# A nanobody against a bacterial PilZ domain-containing protein

Target, the PilZ domain-containing protein: MTSEKNRRYPRVPVEIDATLCILLPEQTFQPIVKSAKIVDLSERGAMVEFHGDDSIVRELLRATRYCRLGINPGQGLPEKLIGKAVWVQPISEESGGVRCRVGLYFEEVDDAIVEQLRAYVTKRLRELAAEESQS

Starting nanobody: QVQLQESGGGLVQPGGSLRLSCAASGLSIRYNYMSWYRQAPGKERELVATTGRGGSSAQYADSVKGRFTISRDNAKNTVSLQMNSLKPEDTAVYYCNLDESTWDSPKQYWGQGTQVTVSS

Computed backbone of the complex, before any changes:
């Protein structure tokens, strides 16, 4: 019962290039900016992959951080999304750092942004369902 | 109840090949990342390979690129690791991993592991 109730917002796997800006208010005006890929999307949040290092991973594990996603125009998505990092997980070592995944919750987004996200997710879910029917 | 069952490990001479298989039950692998990790004695567990989703290419650790190939069969709910040109350094317990993580929580499942030993 609890797992289905906890999945109130449909999600879809994606591969969308993005910029991840990690906000560090104690280091005012100097956020960390990373090339990233959105790999899971819903109207309430996203899972994002990026190349980090041990310092960034420890910062995200130690405290709740806000992040800004930048998305290229023309994707049918908002160009900027602000989310709270609710979890981070190092996945593998890479040259010069660590490949990471972070879960972002889109706190307090306006209705227009929510509708844009919902429309995108709904369309992508229909496309995946159509792909599964093809044989 | 999600279960992952690895198979295909064993003893092989350097330069030989093995094919590992992981059968998943209780959860579909279709839209989830599937990975192989390995852990040698006294070392940390390390990612070996991760499947691509929707036609994207797989990802590999640098130490195995060109020698190992991960593949998935969504209809059989299995993932495989073809290991060629094996070296003594590949000796480890190999673990299958299913990553069902979403934006709101991480959630991963692990198999019990299968031993691969490359004798010198």

The site spanned a sheet bearing target Trp87 and Arg101, a loop running through Arg11, Pro13 and Glu15, and a helix carrying Leu128 and Glu132. Numbering is sequential along each chain and follows no antibody scheme. Every structure here, and every gain, loss or tie in binding, was a computational estimate, not a measurement.

## CDR3 against the sheet

The W103G variant was predicted to lose affinity. Binder Trp103 had hydrogen-bonded to target Ser42 and, through its backbone, to Trp87, while packing against Arg44, Gly45, Ala46 and Tyr105. The glycine candidate could not be placed reliably, suggesting that the broad indole ring helped anchor CDR3.

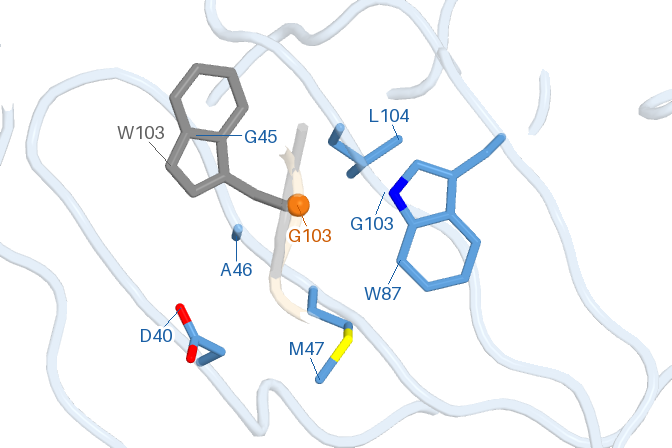
W103G laid onto the earlier pose near target Gly45, Ala46, Met47 and Trp87, with the old side chain gray, the new orange and target residues blue. In every panel, a dashed line is a polar contact in that particular model; the text counts only contacts that most of the models share.

## CDR1 and CDR2 around target Pro13

With Y31I, binding was predicted to be better. In CDR1, Tyr31 had lain against target Pro13 and Leu128 and hydrogen-bonded to Glu132. Isoleucine touched Arg11 and Pro13 instead, and the pose shifted: binder Asn74 bonded to Glu132, and Ser101 moved from target Trp87 to Met47. A compact hydrophobic group may have seated better beside the proline. This candidate became the working design.

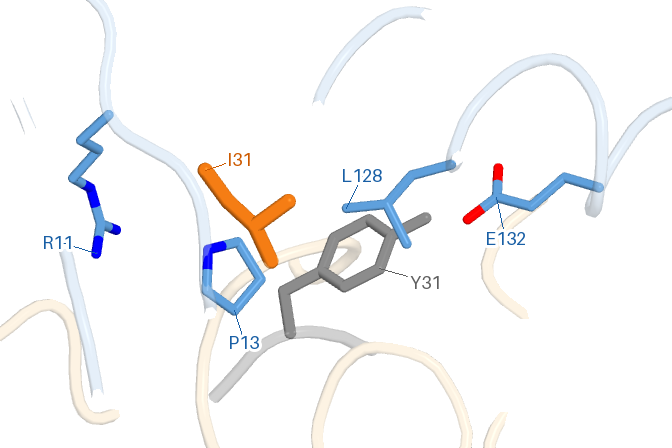
Y31I with target Arg11, Pro13, Leu128 and Glu132.

For G54L+D104E, the computed verdict was improvement. In CDR2, Gly54 had only grazed target Leu128, whereas leucine packed against both Leu128 and Pro13. Either acid at binder position 104 merely brushed target Val86 and Trp87. Elsewhere, binder Tyr33 gained a hydrogen bond to target Glu15. The added nonpolar packing was a plausible cause, but neither substitution was tested alone. Both were carried forward.

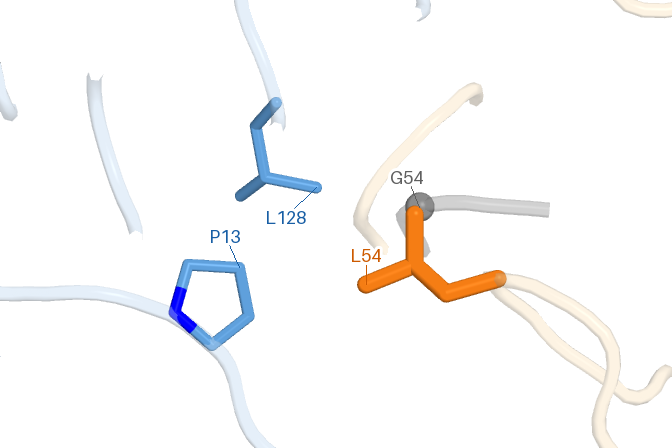
G54L with target Pro13 and Leu128.

When I31G went into the binder, predicted affinity fell. Glycine hardly reached target Pro13, where isoleucine had packed. Binder Tyr33 and Arg53 also lost their bonds to target Glu15, so the side chain at 31 may have helped position its neighbors.

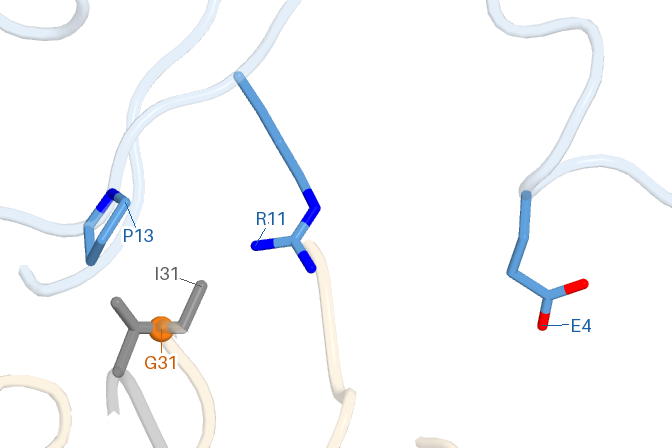
I31G with target Glu4, Arg11 and Pro13.

The R53F+E104D variant looked like a far worse binder than the working design in the prediction. Binder Arg53 had packed on target Pro13, hydrogen-bonded to the backbones of Val14 and Val39, and formed a salt bridge with Glu15. Glu104 had made only glancing contact. No trustworthy pose emerged. Phenylalanine's inability to supply those polar bonds was the likelier explanation, though the pair was not separated.

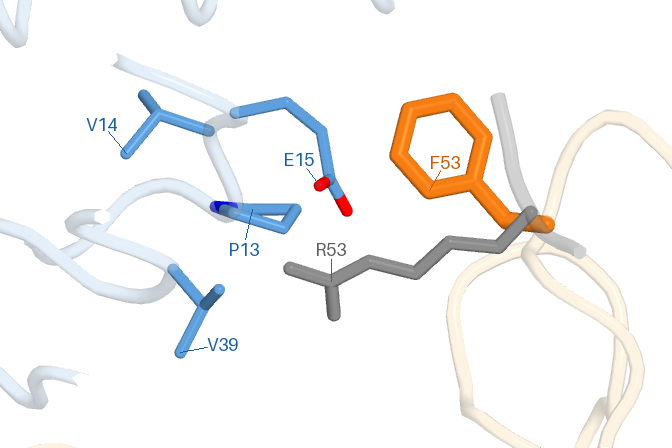
R53F laid onto the earlier pose near target Pro13, Val14, Glu15 and Val39.

## Packing on target Trp87 and Pro13

The P106G variant was predicted to lose much of its affinity. Binder Pro106 in CDR3 had rested on target Trp87, which glycine scarcely touched, and the bonds from Tyr33 and Arg53 to target Glu15 disappeared. Proline probably offered both a nonpolar face for the indole and a restraint on the loop.

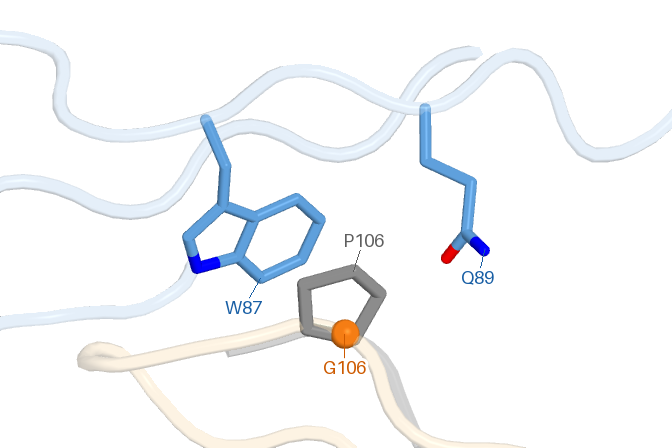
P106G with target Trp87 and Gln89.

With L54I+P106L, binding was expected to be much poorer. Binder Leu54 had packed on target Pro13 and Leu128, and Pro106 on Trp87, but this candidate had no dependable pose. Keeping both positions hydrophobic was not enough. Isoleucine's branching near the backbone or the loss of proline's rigidity could have been responsible.

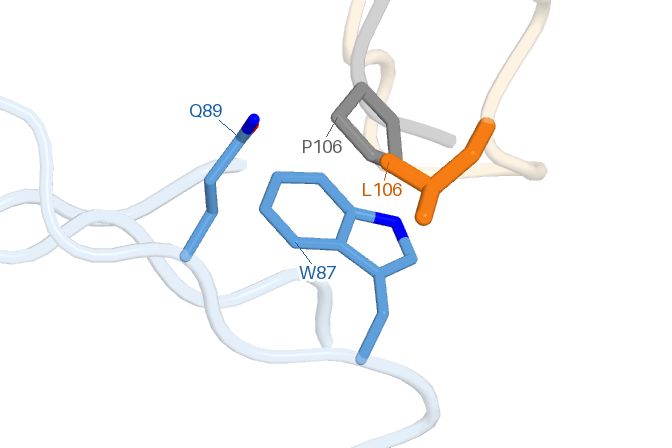
P106L with target Trp87 and Gln89.

For Y33L+L54F, the computed verdict was severe impairment. Phe54 kept leucine's contacts with target Pro13 and Leu128. Leu33, however, lost tyrosine's hydrogen bond to Glu15 and most of its packing on Arg101, and binder Arg53 let go of the Val14 backbone. The contacts pointed toward position 33 without clearing Phe54.

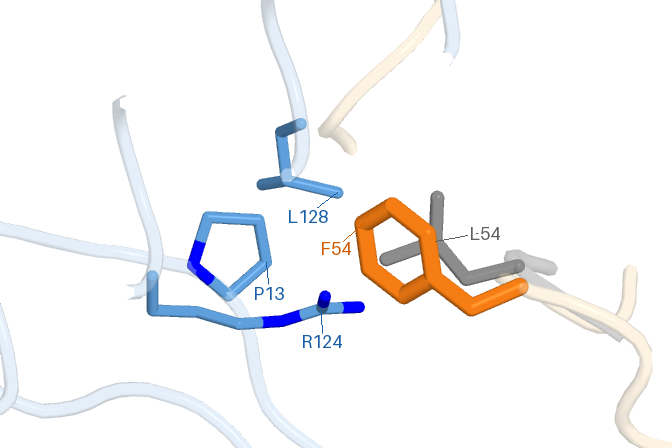
L54F with target Pro13, Arg124 and Leu128.

## The flanks of CDR3

When E100L+Q108H went into the binder, predicted affinity rose. Neither glutamate nor leucine at 100 held a steady target contact, and histidine only skimmed target Gln89, to which Gln108 had hydrogen-bonded. These local changes did not explain the gain. Farther away, binder Leu54 moved from target Leu128 onto Val14 and Glu15, and Glu104 replaced Thr102 in a backbone bond to Trp87. The pair entered the working design.

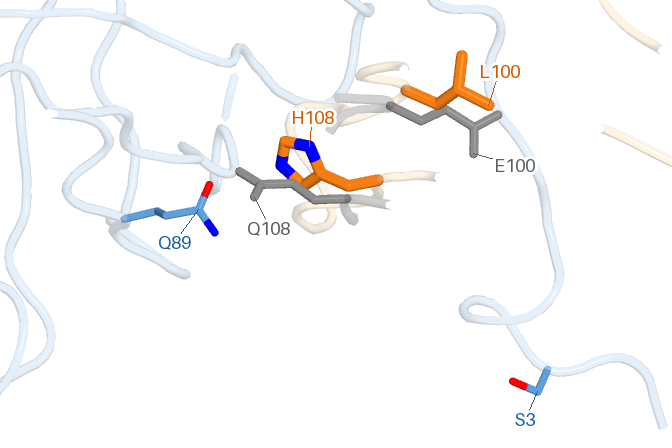
E100L+Q108H with target Ser3 and Gln89.

## CDR1 and CDR2 around target Glu15

The Y33F+S56G variant looked like a worse binder than the working design in the prediction. Phe33 packed on target Val39 and Arg101 but lacked the hydroxyl that had bonded to Glu15. Gly56 gave up serine's contact with that same glutamate, and binder Leu54 slipped off Val14 and Glu15.

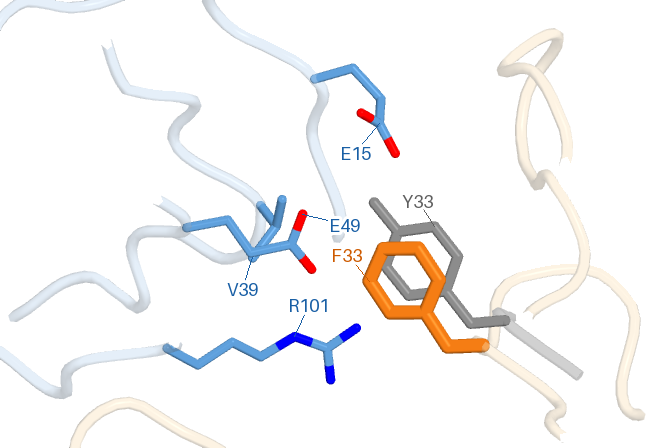
Y33F with target Glu15, Val39, Glu49 and Arg101.

The N32R+S56G variant was predicted to keep about the same affinity and was not adopted. Binder position 32 had no persistent target contact as either asparagine or arginine. Gly56 again lost the contact with target Glu15, which therefore seemed dispensable, unless Arg32 compensated indirectly.

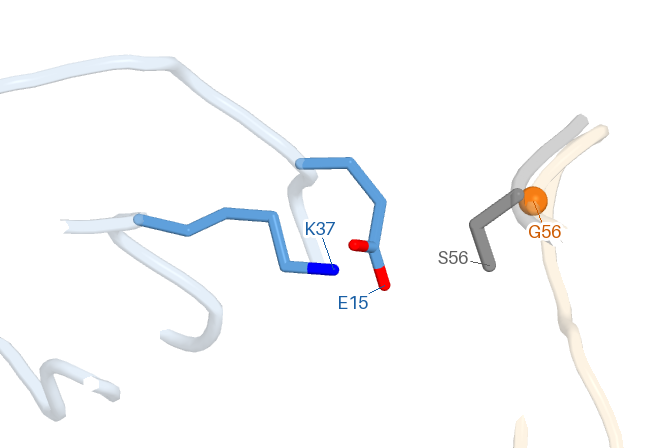
S56G with target Glu15 and Lys37.

With Y33F alone, binding was predicted to be poorer. The ring still lay on target Arg101, but the hydrogen bond to Glu15 was gone. Binder Leu54 left Val14 and Glu15, and Trp103 lost its backbone bond to Asp40. This candidate isolated the tyrosine hydroxyl, which appeared to steady the interface beyond its own bond.

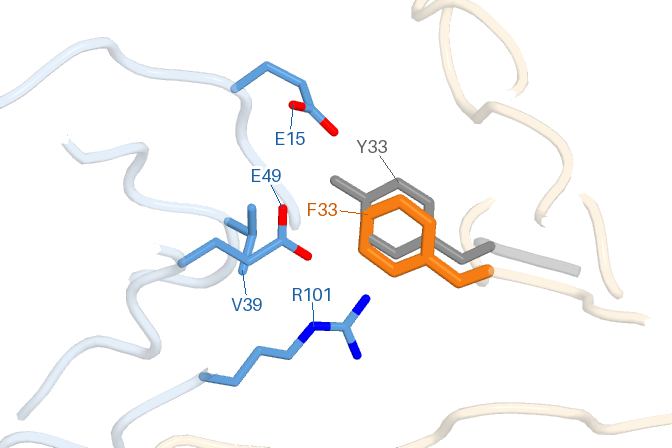
Y33F alone, with target Glu15, Val39, Glu49 and Arg101.

For Y33F+A58T, the computed verdict was severe impairment. Phe33 touched target Val39 and Arg101 without bonding to Glu15, and the same Leu54 and Trp103 contacts were lost. Neither alanine nor threonine at binder position 58 engaged the target steadily, leaving the larger drop unexplained.

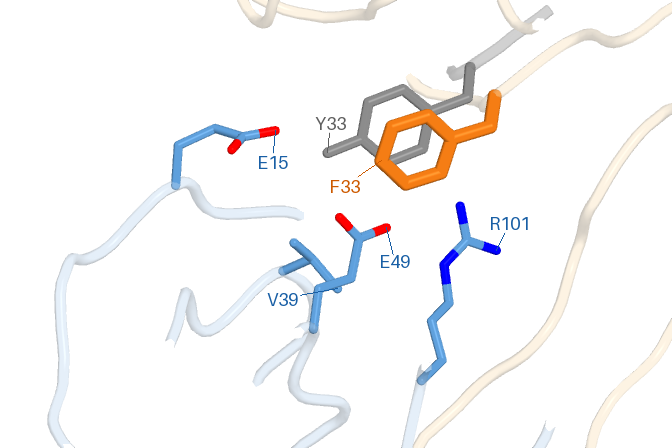
Y33F from the Y33F+A58T candidate, with target Glu15, Val39, Glu49 and Arg101.

When Y33F+G52S went into the binder, predicted affinity fell sharply. Phe33 again packed on target Val39 and Arg101 with no bond to Glu15. Ser52 just reached Glu15, where glycine had made no lasting contact, but neighboring Arg53 lost its Glu15 salt bridge and Val14 backbone bond. A side chain at 52 may have distorted CDR2, compounding the loss of the hydroxyl.

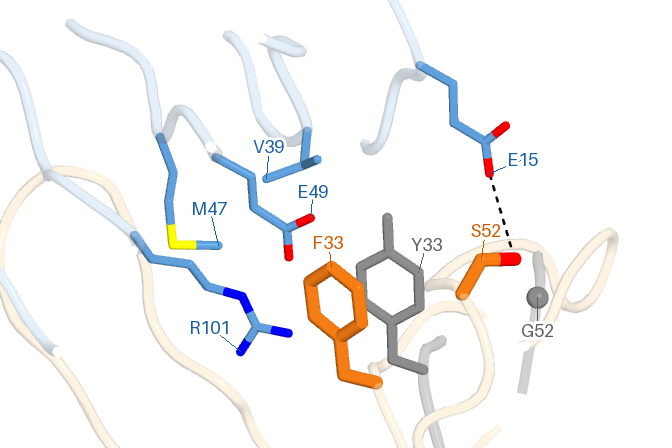
Y33F+G52S with target Glu15, Val39, Met47, Glu49 and Arg101.

The I31G variant, now built on the design carrying E100L+Q108H, looked like a far worse binder in the prediction. Isoleucine's packing on target Pro13 vanished. Binder Arg30 lost its bond to the Leu128 backbone, Tyr33 its packing on Arg101, and Arg53 its bond to the Val14 backbone. As before, Ile31 seemed to support the contacts around it.

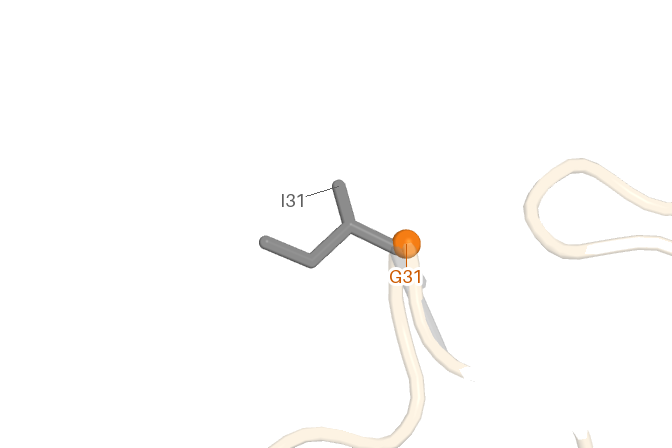
I31G, with the old binder laid onto the new pose and no target residue close enough to draw.

## The whole interface

The best design combined Y31I+G54L+D104E+E100L+Q108H. It was predicted to bind far better than the starting nanobody, with moderate confidence in the modelled interface.

Its sequence: QVQLQESGGGLVQPGGSLRLSCAASGLSIRINYMSWYRQAPGKERELVATTGRLGSSAQYADSVKGRFTISRDNAKNTVSLQMNSLKPEDTAVYYCNLDLSTWESPKHYWGQGTQVTVSS

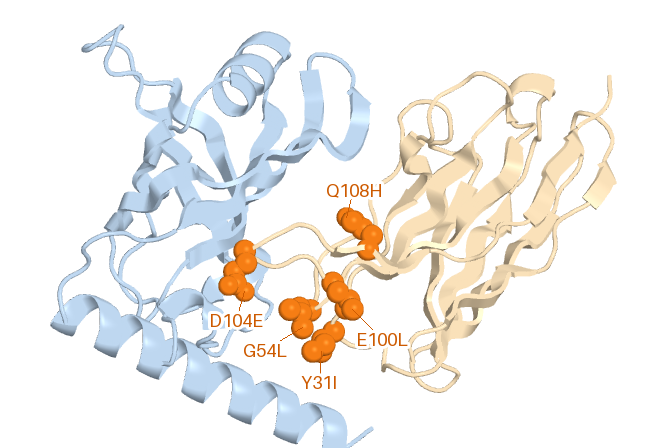
The final complex, with the target pale blue, the binder pale orange and side chains that differ from the start as orange spheres.

The predictions favored compact hydrophobic packing around target Pro13, supplied by binder Ile31 and, with less direct evidence, Leu54. Beside it, target Glu15 was best served by polar partners: the hydroxyl of Tyr33, whose ring also lay on Arg101, and the positive charge of Arg53, which also bonded to target backbone. In CDR3, they favored a large aromatic Trp103 across target Arg44 to Met47 and Tyr105, and a rigid Pro106 against Trp87. Binder salt bridges from Arg30 to target Glu131 and Glu132, and from Asp99 to Arg101, were present but untested.

The clearest things to avoid were glycine at binder positions 31, 103 or 106 and loss of the Tyr33 hydroxyl. Phe53, Ile54, Phe54, Leu106, Ser52 and Thr58 were disfavored only in combinations, while Arg32 and Gly56 together were predicted to be tolerated.